Biochemist: The target is the DUF4377 domain-containing protein from Aliidiomarina soli.

Target sequence: MSRHIKRMCFSLVFILAGCNSSENDEIDNAQVYQVEVAAKPTYAEPGTMHVNTLYVIATGLDGPDVRAGAITGFNHRFGSSYRLEIRRYPSTSSNEADYVHELVQVLEENEDPAGTVYEYPQVTLVDEPVYVNSQGSYMMGPYPFLCGEGVDCDTLVEMNQSGGVVRIELTLTGGDIPVTLTDWD

Starting minibinder: MKIFYKYRFSDGNEIRVLRIPPGKPLRVRTKDGTIFAFFKSKDEKVLFVQVKKKDAKRSKIYRAERIE

Predicted starting complex, target first:
Amino acid sequence: MSRHIKRMCFSLVFILAGCNSSENDEIDNAQVYQVEVAAKPTYAEPGTMHVNTLYVIATGLDGPDVRAGAITGFNHRFGSSYRLEIRRYPSTSSNEADYVHELVQVLEENEDPAGTVYEYPQVTLVDEPVYVNSQGSYMMGPYPFLCGEGVDCDTLVEMNQSGGVVRIELTLTGGDIPVTLTDWD
Amino acid sequence: MKIFYKYRFSDGNEIRVLRIPPGKPLRVRTKDGTIFAFFKSKDEKVLFVQVKKKDAKRSKIYRAERIE
Repeated sequence: MSRHIKRMCFSLVFILAGCNSSENDEIDNAQVYQVEVAAKPTYAEPGTMHVNTLYVIATGLDGPDVRAGAITGFNHRFGSSYRLEIRRYPSTSSNEADYVHELVQVLEENEDPAGTVYEYPQVTLVDEPVYVNSQGSYMMGPYPFLCGEGVDCDTLVEMNQSGGVVRIELTLTGGDIPVTLTDWD
Repeated sequence: MKIFYKYRFSDGNEIRVLRIPPGKPLRVRTKDGTIFAFFKSKDEKVLFVQVKKKDAKRSKIYRAERIE
């Protein structure tokens, strides 16, 4: 019963969203499709193509994968999973490998349970994976975090470019900044 | 060119460490399987010593400031 109702609600929302997105005459080569975005960002090793140390892939259901951070109009919230409708079309550049991905709408958004722990067991400190931005907020890649009570996050930041390898534990605590660094070593 | 720097831990203990480039930690394993990792802040003003015992789930990280 609940699964059937849930699928029917998804189908209804998808149908309504499809009806509302009938502006295809504006972009001839556009593909509109759904992607899923996981709640836990993936840690990127130093030297990869990812500029930030954390990223998440939007996995195509009927289309190609794309990094969530490359979807114009979408801001991934740490600890939340999504099902999105996105539009994909060639960039105005002459390079066929260059595509634009735009958020059409959020079809589903689910926050993980409060208190969920996200562990990153081997964070390599040859770059600045954990830093303080110009506003004084702690960051891990593109994601802000709060420093847990009694946690020495300033020493963690000081270890940037040292070559150390640490374990980092982020806990879903909710609010405007959804995760708190609760342990590292 | 100096061959060693001297660092002091918060408990007053001191260690002399060969100059190593920042970003290249030195790791040593003892007979009982404990791993010591020595790494420095970018400016070499701070030495970090990470100690993980063989079967421990956590390491301990000690911080020492350069005094010479």

Structural biologist: Every structure and binding outcome here is computed rather than measured.

Biochemist: What is expected from the binder replacements Gly23→Ser and Arg58→Gln?

Structural biologist: Binding is likely much weaker than at the start. Both sit in loops. Gly23 makes a backbone hydrogen bond to target Ser162, which serine loses. Gln58 still reaches target Asp183, but a neutral hydrogen bond replaces arginine's salt bridge. Either loss could matter.

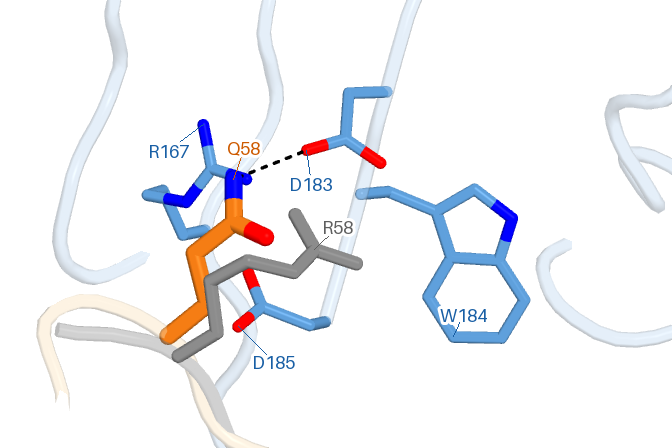
Arg58→Gln near target Arg167, Asp183 and Asp185, with the old side chain gray, the new one orange and target residues blue. Throughout, dashed lines are the polar contacts of just the one model drawn; the text counts only contacts that most of the models share.

Biochemist: Is a mutant with Lys42→Pro and Arg58→Ala worth making?

Structural biologist: Probably not; binding is predicted to fall. Loop residue 42 still rests against target Gln161, but proline cannot donate lysine's hydrogen bond. Ala58 gives up the salt bridge and only grazes the target.

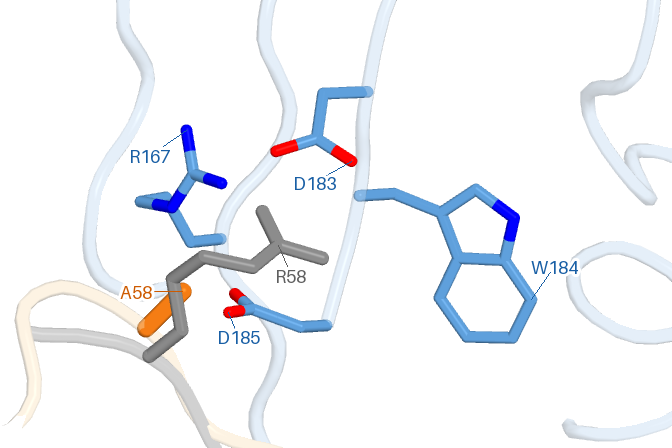
Arg58→Ala near target Arg167, Asp183 and Asp185.

Biochemist: How do Glu14→Ile and Pro25→Ser look?

Structural biologist: Poor; modelled binding deteriorates. Strand position 14 makes no lasting contact either way. Pro25, in a loop, lies against target Gly163, which serine hardly reaches, so lost nonpolar contact may contribute.

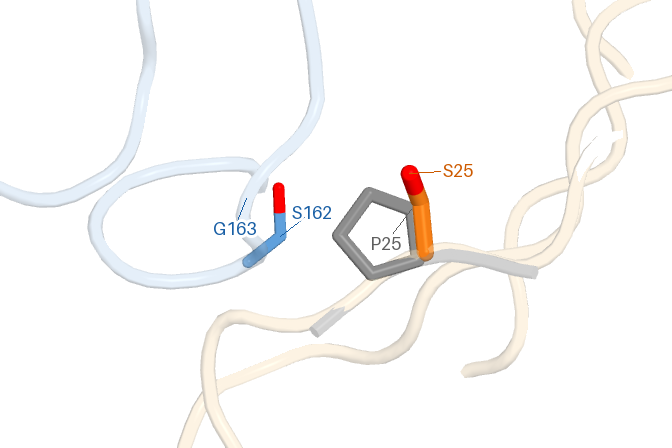
Pro25→Ser near target Ser162 and Gly163.

Biochemist: Do Pro22→Val, Arg58→Asn and Ser59→Tyr raise binding, lower it or leave it unchanged?

Structural biologist: They lower it sharply in the prediction, with no reliable complex to inspect. Pro22 only brushes target Gln161, but Arg58 supplies a salt bridge, and Ser59 hydrogen-bonds to target Asp185. Asparagine lacks the charge, and tyrosine may crowd serine's place.

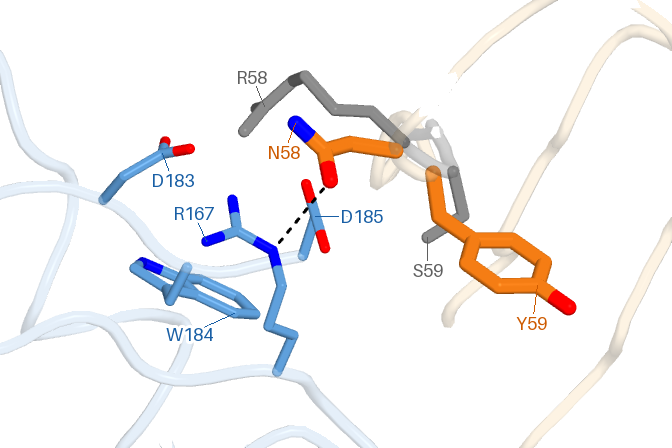
Arg58→Asn and Ser59→Tyr near target Arg167, Asp183 and Asp185.

Biochemist: What should I expect from Phe39→Tyr, Ile61→Ser and Arg63→Ser?

Structural biologist: Probably severe impairment, and the binder's placement becomes uncertain. All are strand residues. Phe39 and Ile61 contact target Met159, Ile61 also meets Trp184, and Arg63 pairs with target Glu158. The serines remove nonpolar surface and positive charge together, so I cannot blame one replacement.

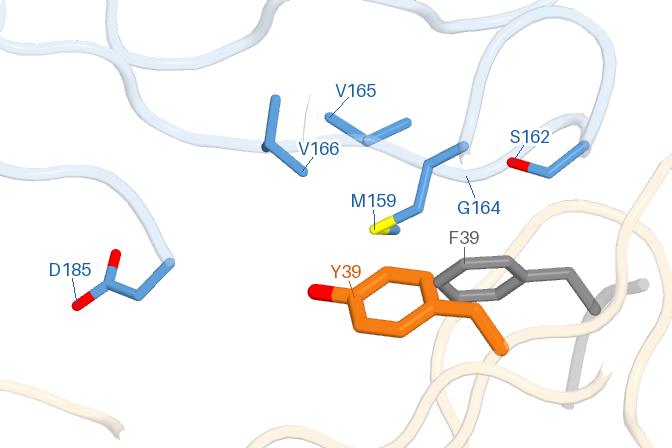
Phe39→Tyr near target Met159, Ser162 and Gly164.

Biochemist: Would Pro25→Val, Val46→Ala and Glu68→Asp be worthwhile?

Structural biologist: Probably, yes. A gain is predicted, making this the best design so far. Valine keeps proline's contact with target Gly163, position 46 still skims target Glu158, and position 68 stays clear. Binder Ile61 even loses touch with target Met159, so the contacts don't explain the gain.

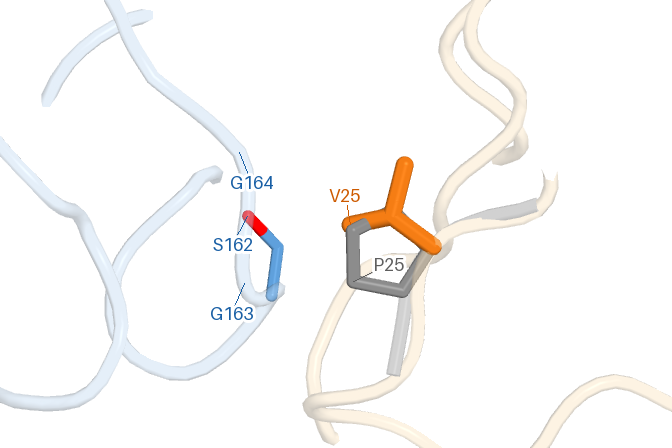
Pro25→Val near target Ser162, Gly163 and Gly164.

Biochemist: On that background, how do Phe4→Tyr and Ile61→Val look?

Structural biologist: Promising: computed binding improves, and both carry forward. Position 4, on the first strand, has no steady target contact. Val61 meets target Trp184 and Asp185 as isoleucine does. The smaller side chain seems sufficient, though why the pair helps is unclear.

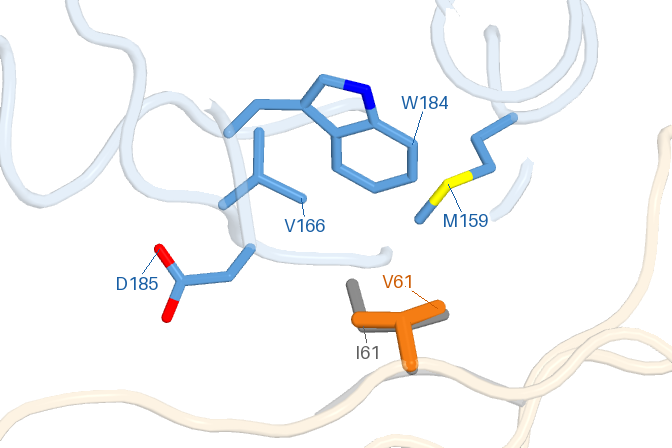
Ile61→Val near target Met159, Trp184 and Asp185.

Biochemist: How would you classify Phe39→Thr with Lys40→Thr?

Structural biologist: Predicted binding increases, so both stay. Thr39 keeps target Ser162 but gives up Met159 and Gly164, while position 40 remains peripheral. Binder Phe48 now reaches target Ser162, and binder Arg63 reaches target Thr155. Binder Arg58 gains contact with target Arg167 but loses a salt bridge to Asp185. Removing the ring may let the strands settle differently.

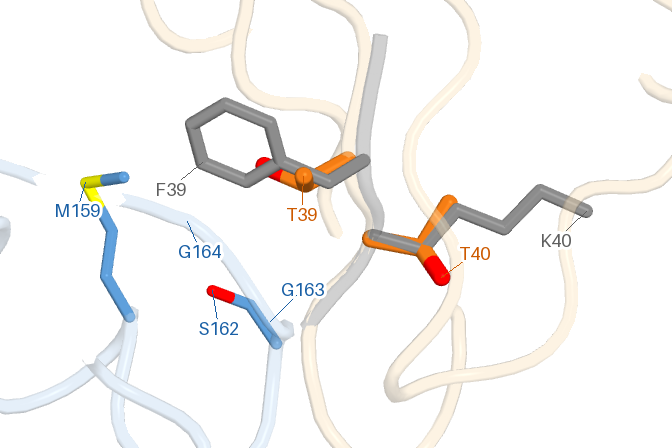
Phe39→Thr and Lys40→Thr near target Met159, Ser162 and Gly164.

Biochemist: How do Val25→Tyr, Thr40→Leu and Phe48→Asn compare with the best design so far?

Structural biologist: Likely far weaker, with no trustworthy binding arrangement. Phe48, on a strand, covers target Thr155, Glu158, Met159 and Ser162, mostly along a helix. Small, polar asparagine seems a poor substitute, although bulkier residues at 25 and 40 could also interfere.

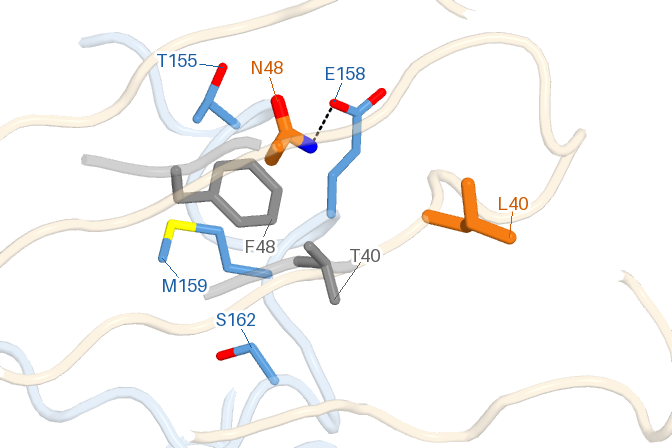
Phe48→Asn and Thr40→Leu near target Thr155, Glu158, Met159 and Ser162.

Biochemist: Is there a case for Lys6→Leu, Leu18→Glu and Ser41→Ala?

Structural biologist: Yes; stronger binding is predicted, and this becomes the best design so far. Strand positions 6 and 18 make no steady target contact, and loop position 41 grazes target Glu158 before and after. The contacts offer no explanation.

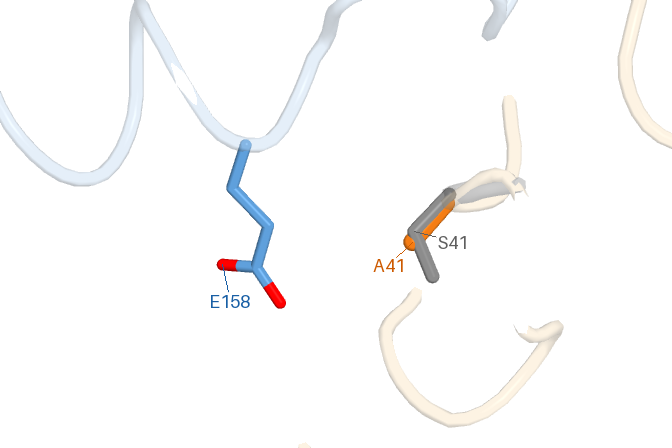
Ser41→Ala near target Glu158.

Biochemist: How do Ala46→Phe and Arg58→Glu look?

Structural biologist: Very poor; modelled binding drops steeply. Arg58 by now bridges target Glu119 and Asp183. Glutamate loses these bridges and puts negative charge beside Asp183, which probably repels it. Binder Ser59 also loses a hydrogen bond to target Asp185, and Phe46 finds no lasting contact.

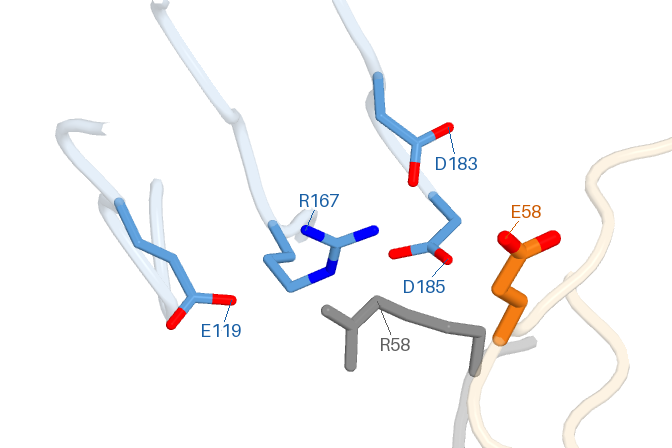
Arg58→Glu near target Glu119, Arg167, Asp183 and Asp185.

Biochemist: Which way does binding go with Gln50→Gly, Arg58→Met and Arg63→Leu?

Structural biologist: Far down, by prediction, and no dependable complex emerges. Gln50, on a strand, hydrogen-bonds to the backbone of target Asp185, and glycine has no side chain for that. Methionine and leucine offer bulk but cannot replace the arginines' salt bridges.

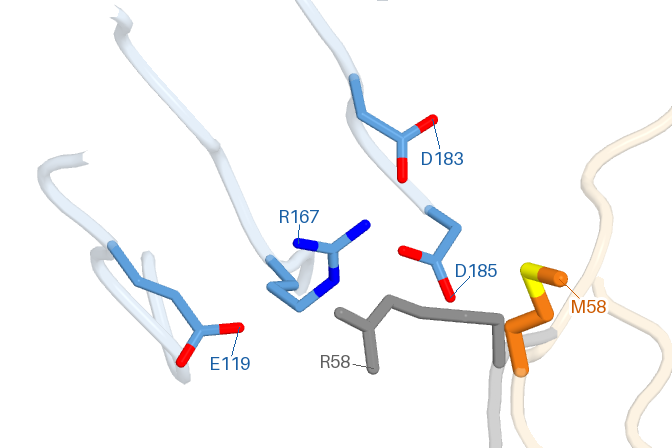
Arg58→Met, laid onto the earlier design's pose, near target Glu119, Arg167 and Asp183.

Biochemist: What is the expected outcome of Lys42→Arg and Arg58→Lys?

Structural biologist: Likely comparable to the best design so far, which stays. Arg42 trades the hydrogen bond to target Gln161 for a salt bridge to target Glu128. Lys58 keeps target Asp183 but loses Glu119, and binder Val25 gains contact with target Gly163. Keeping both positive charges may explain the tolerance, or gains may offset losses.

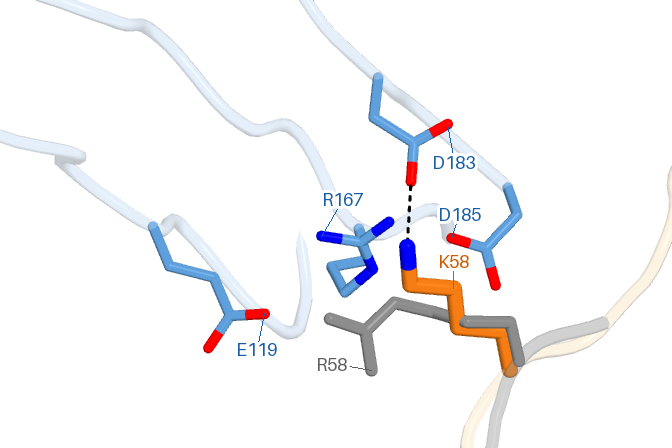
Arg58→Lys near target Glu119, Arg167, Asp183 and Asp185.

Biochemist: Are Gly23→Ile, Gln50→Glu and Arg63→Gln worth trying?

Structural biologist: Probably not; a large loss is predicted, without a credible docking. Isoleucine may distort the loop that bonds to target Ser162. Glu50 cannot donate glutamine's hydrogen bond, and Gln63 cannot form a salt bridge with target Glu158.

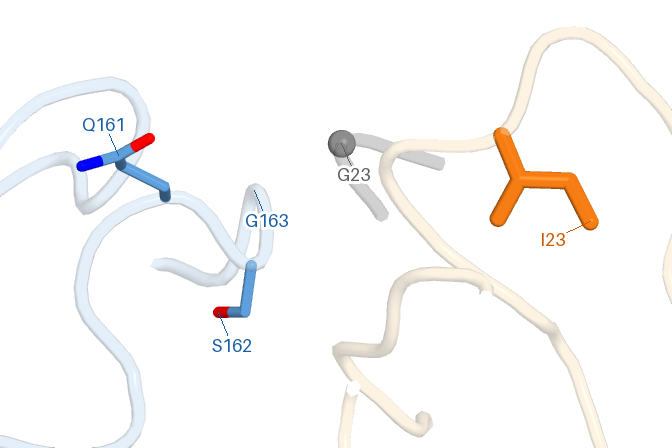
Gly23→Ile, laid onto the earlier design's pose, near target Gln161, Ser162 and Gly163.

Biochemist: How does the mutant with Gly23→Pro and Arg63→Glu look?

Structural biologist: Very poor in the model, which cannot place it with confidence. Proline restricts the backbone and lacks an amide hydrogen, possibly disrupting the link to target Ser162. Glu63 would confront target Glu158 with like charge.

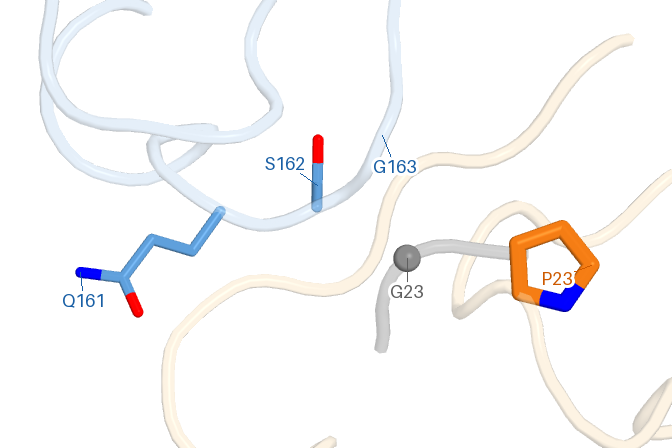
Gly23→Pro, laid onto the earlier design's pose, near target Gln161, Ser162 and Gly163.

Biochemist: How would you class Thr40→Val, Phe48→Trp and Arg58→Lys?

Structural biologist: As a large predicted decrease, with the bound position unresolved. Lys58 is tolerated alongside Arg42, so suspicion leans toward the others. Tryptophan may be too large for Phe48's place against the target helix, while Thr40 only skims target Ser162. Neither is tested alone.

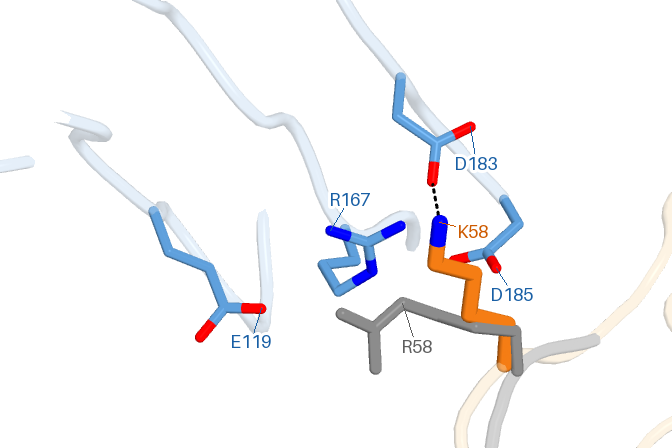
Arg58→Lys near target Glu119, Arg167, Asp183 and Asp185.

Biochemist: What do you expect of Lys42→His and Arg63→Ala?

Structural biologist: Binding is likely much impaired, and the binder sits differently. His42 loses target Gln161, and Ala63 loses both target Thr155 and the salt bridge to Glu158. These long, charged side chains may help fix the original orientation.

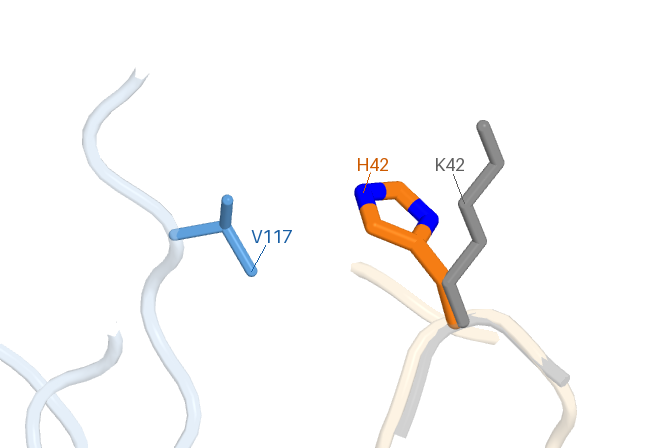
Lys42→His near target Val117, with the old binder laid onto the new pose.

Biochemist: Which design is best overall?

Structural biologist: The one completed by Lys6→Leu, Leu18→Glu and Ser41→Ala. It also carries Phe4→Tyr, Pro25→Val, Phe39→Thr, Lys40→Thr, Val46→Ala, Ile61→Val and Glu68→Asp. Its interface is confidently modelled, and predicted binding is far better than at the start.

Final sequence: MKIYYLYRFSDGNEIRVERIPPGKVLRVRTKDGTIFAFTTAKDEKALFVQVKKKDAKRSKVYRAERID

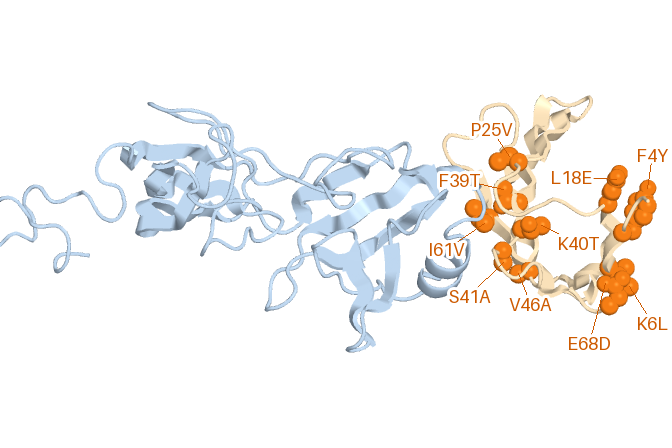
The final complex, with the target pale blue, the binder pale orange and side chains that differ from the start as orange spheres.

Biochemist: What does this target want from a binder?

Structural biologist: The predictions favor positive charge facing its acidic residues: binder Arg58 against target Glu119 and Asp183, despite nearby Arg167, and binder Arg63 against target Glu158. Lysine can serve at 58, at least alongside Arg42.

They favor phenylalanine at binder position 48, over target Met159 and its neighbors, with modest side chains nearby: Thr39 against target Ser162 and Val61 against target Trp184. Hydrogen bonds complete the interface, from binder Gly23 to target Ser162, binder Lys42 to target Gln161, and binder Gln50 and Ser59 to target Asp185.

They argue against neutral or acidic residues at 58 and 63, against replacing Gly23, and against asparagine or tryptophan at 48. Every mutant combines replacements, so these preferences for individual positions remain inferences.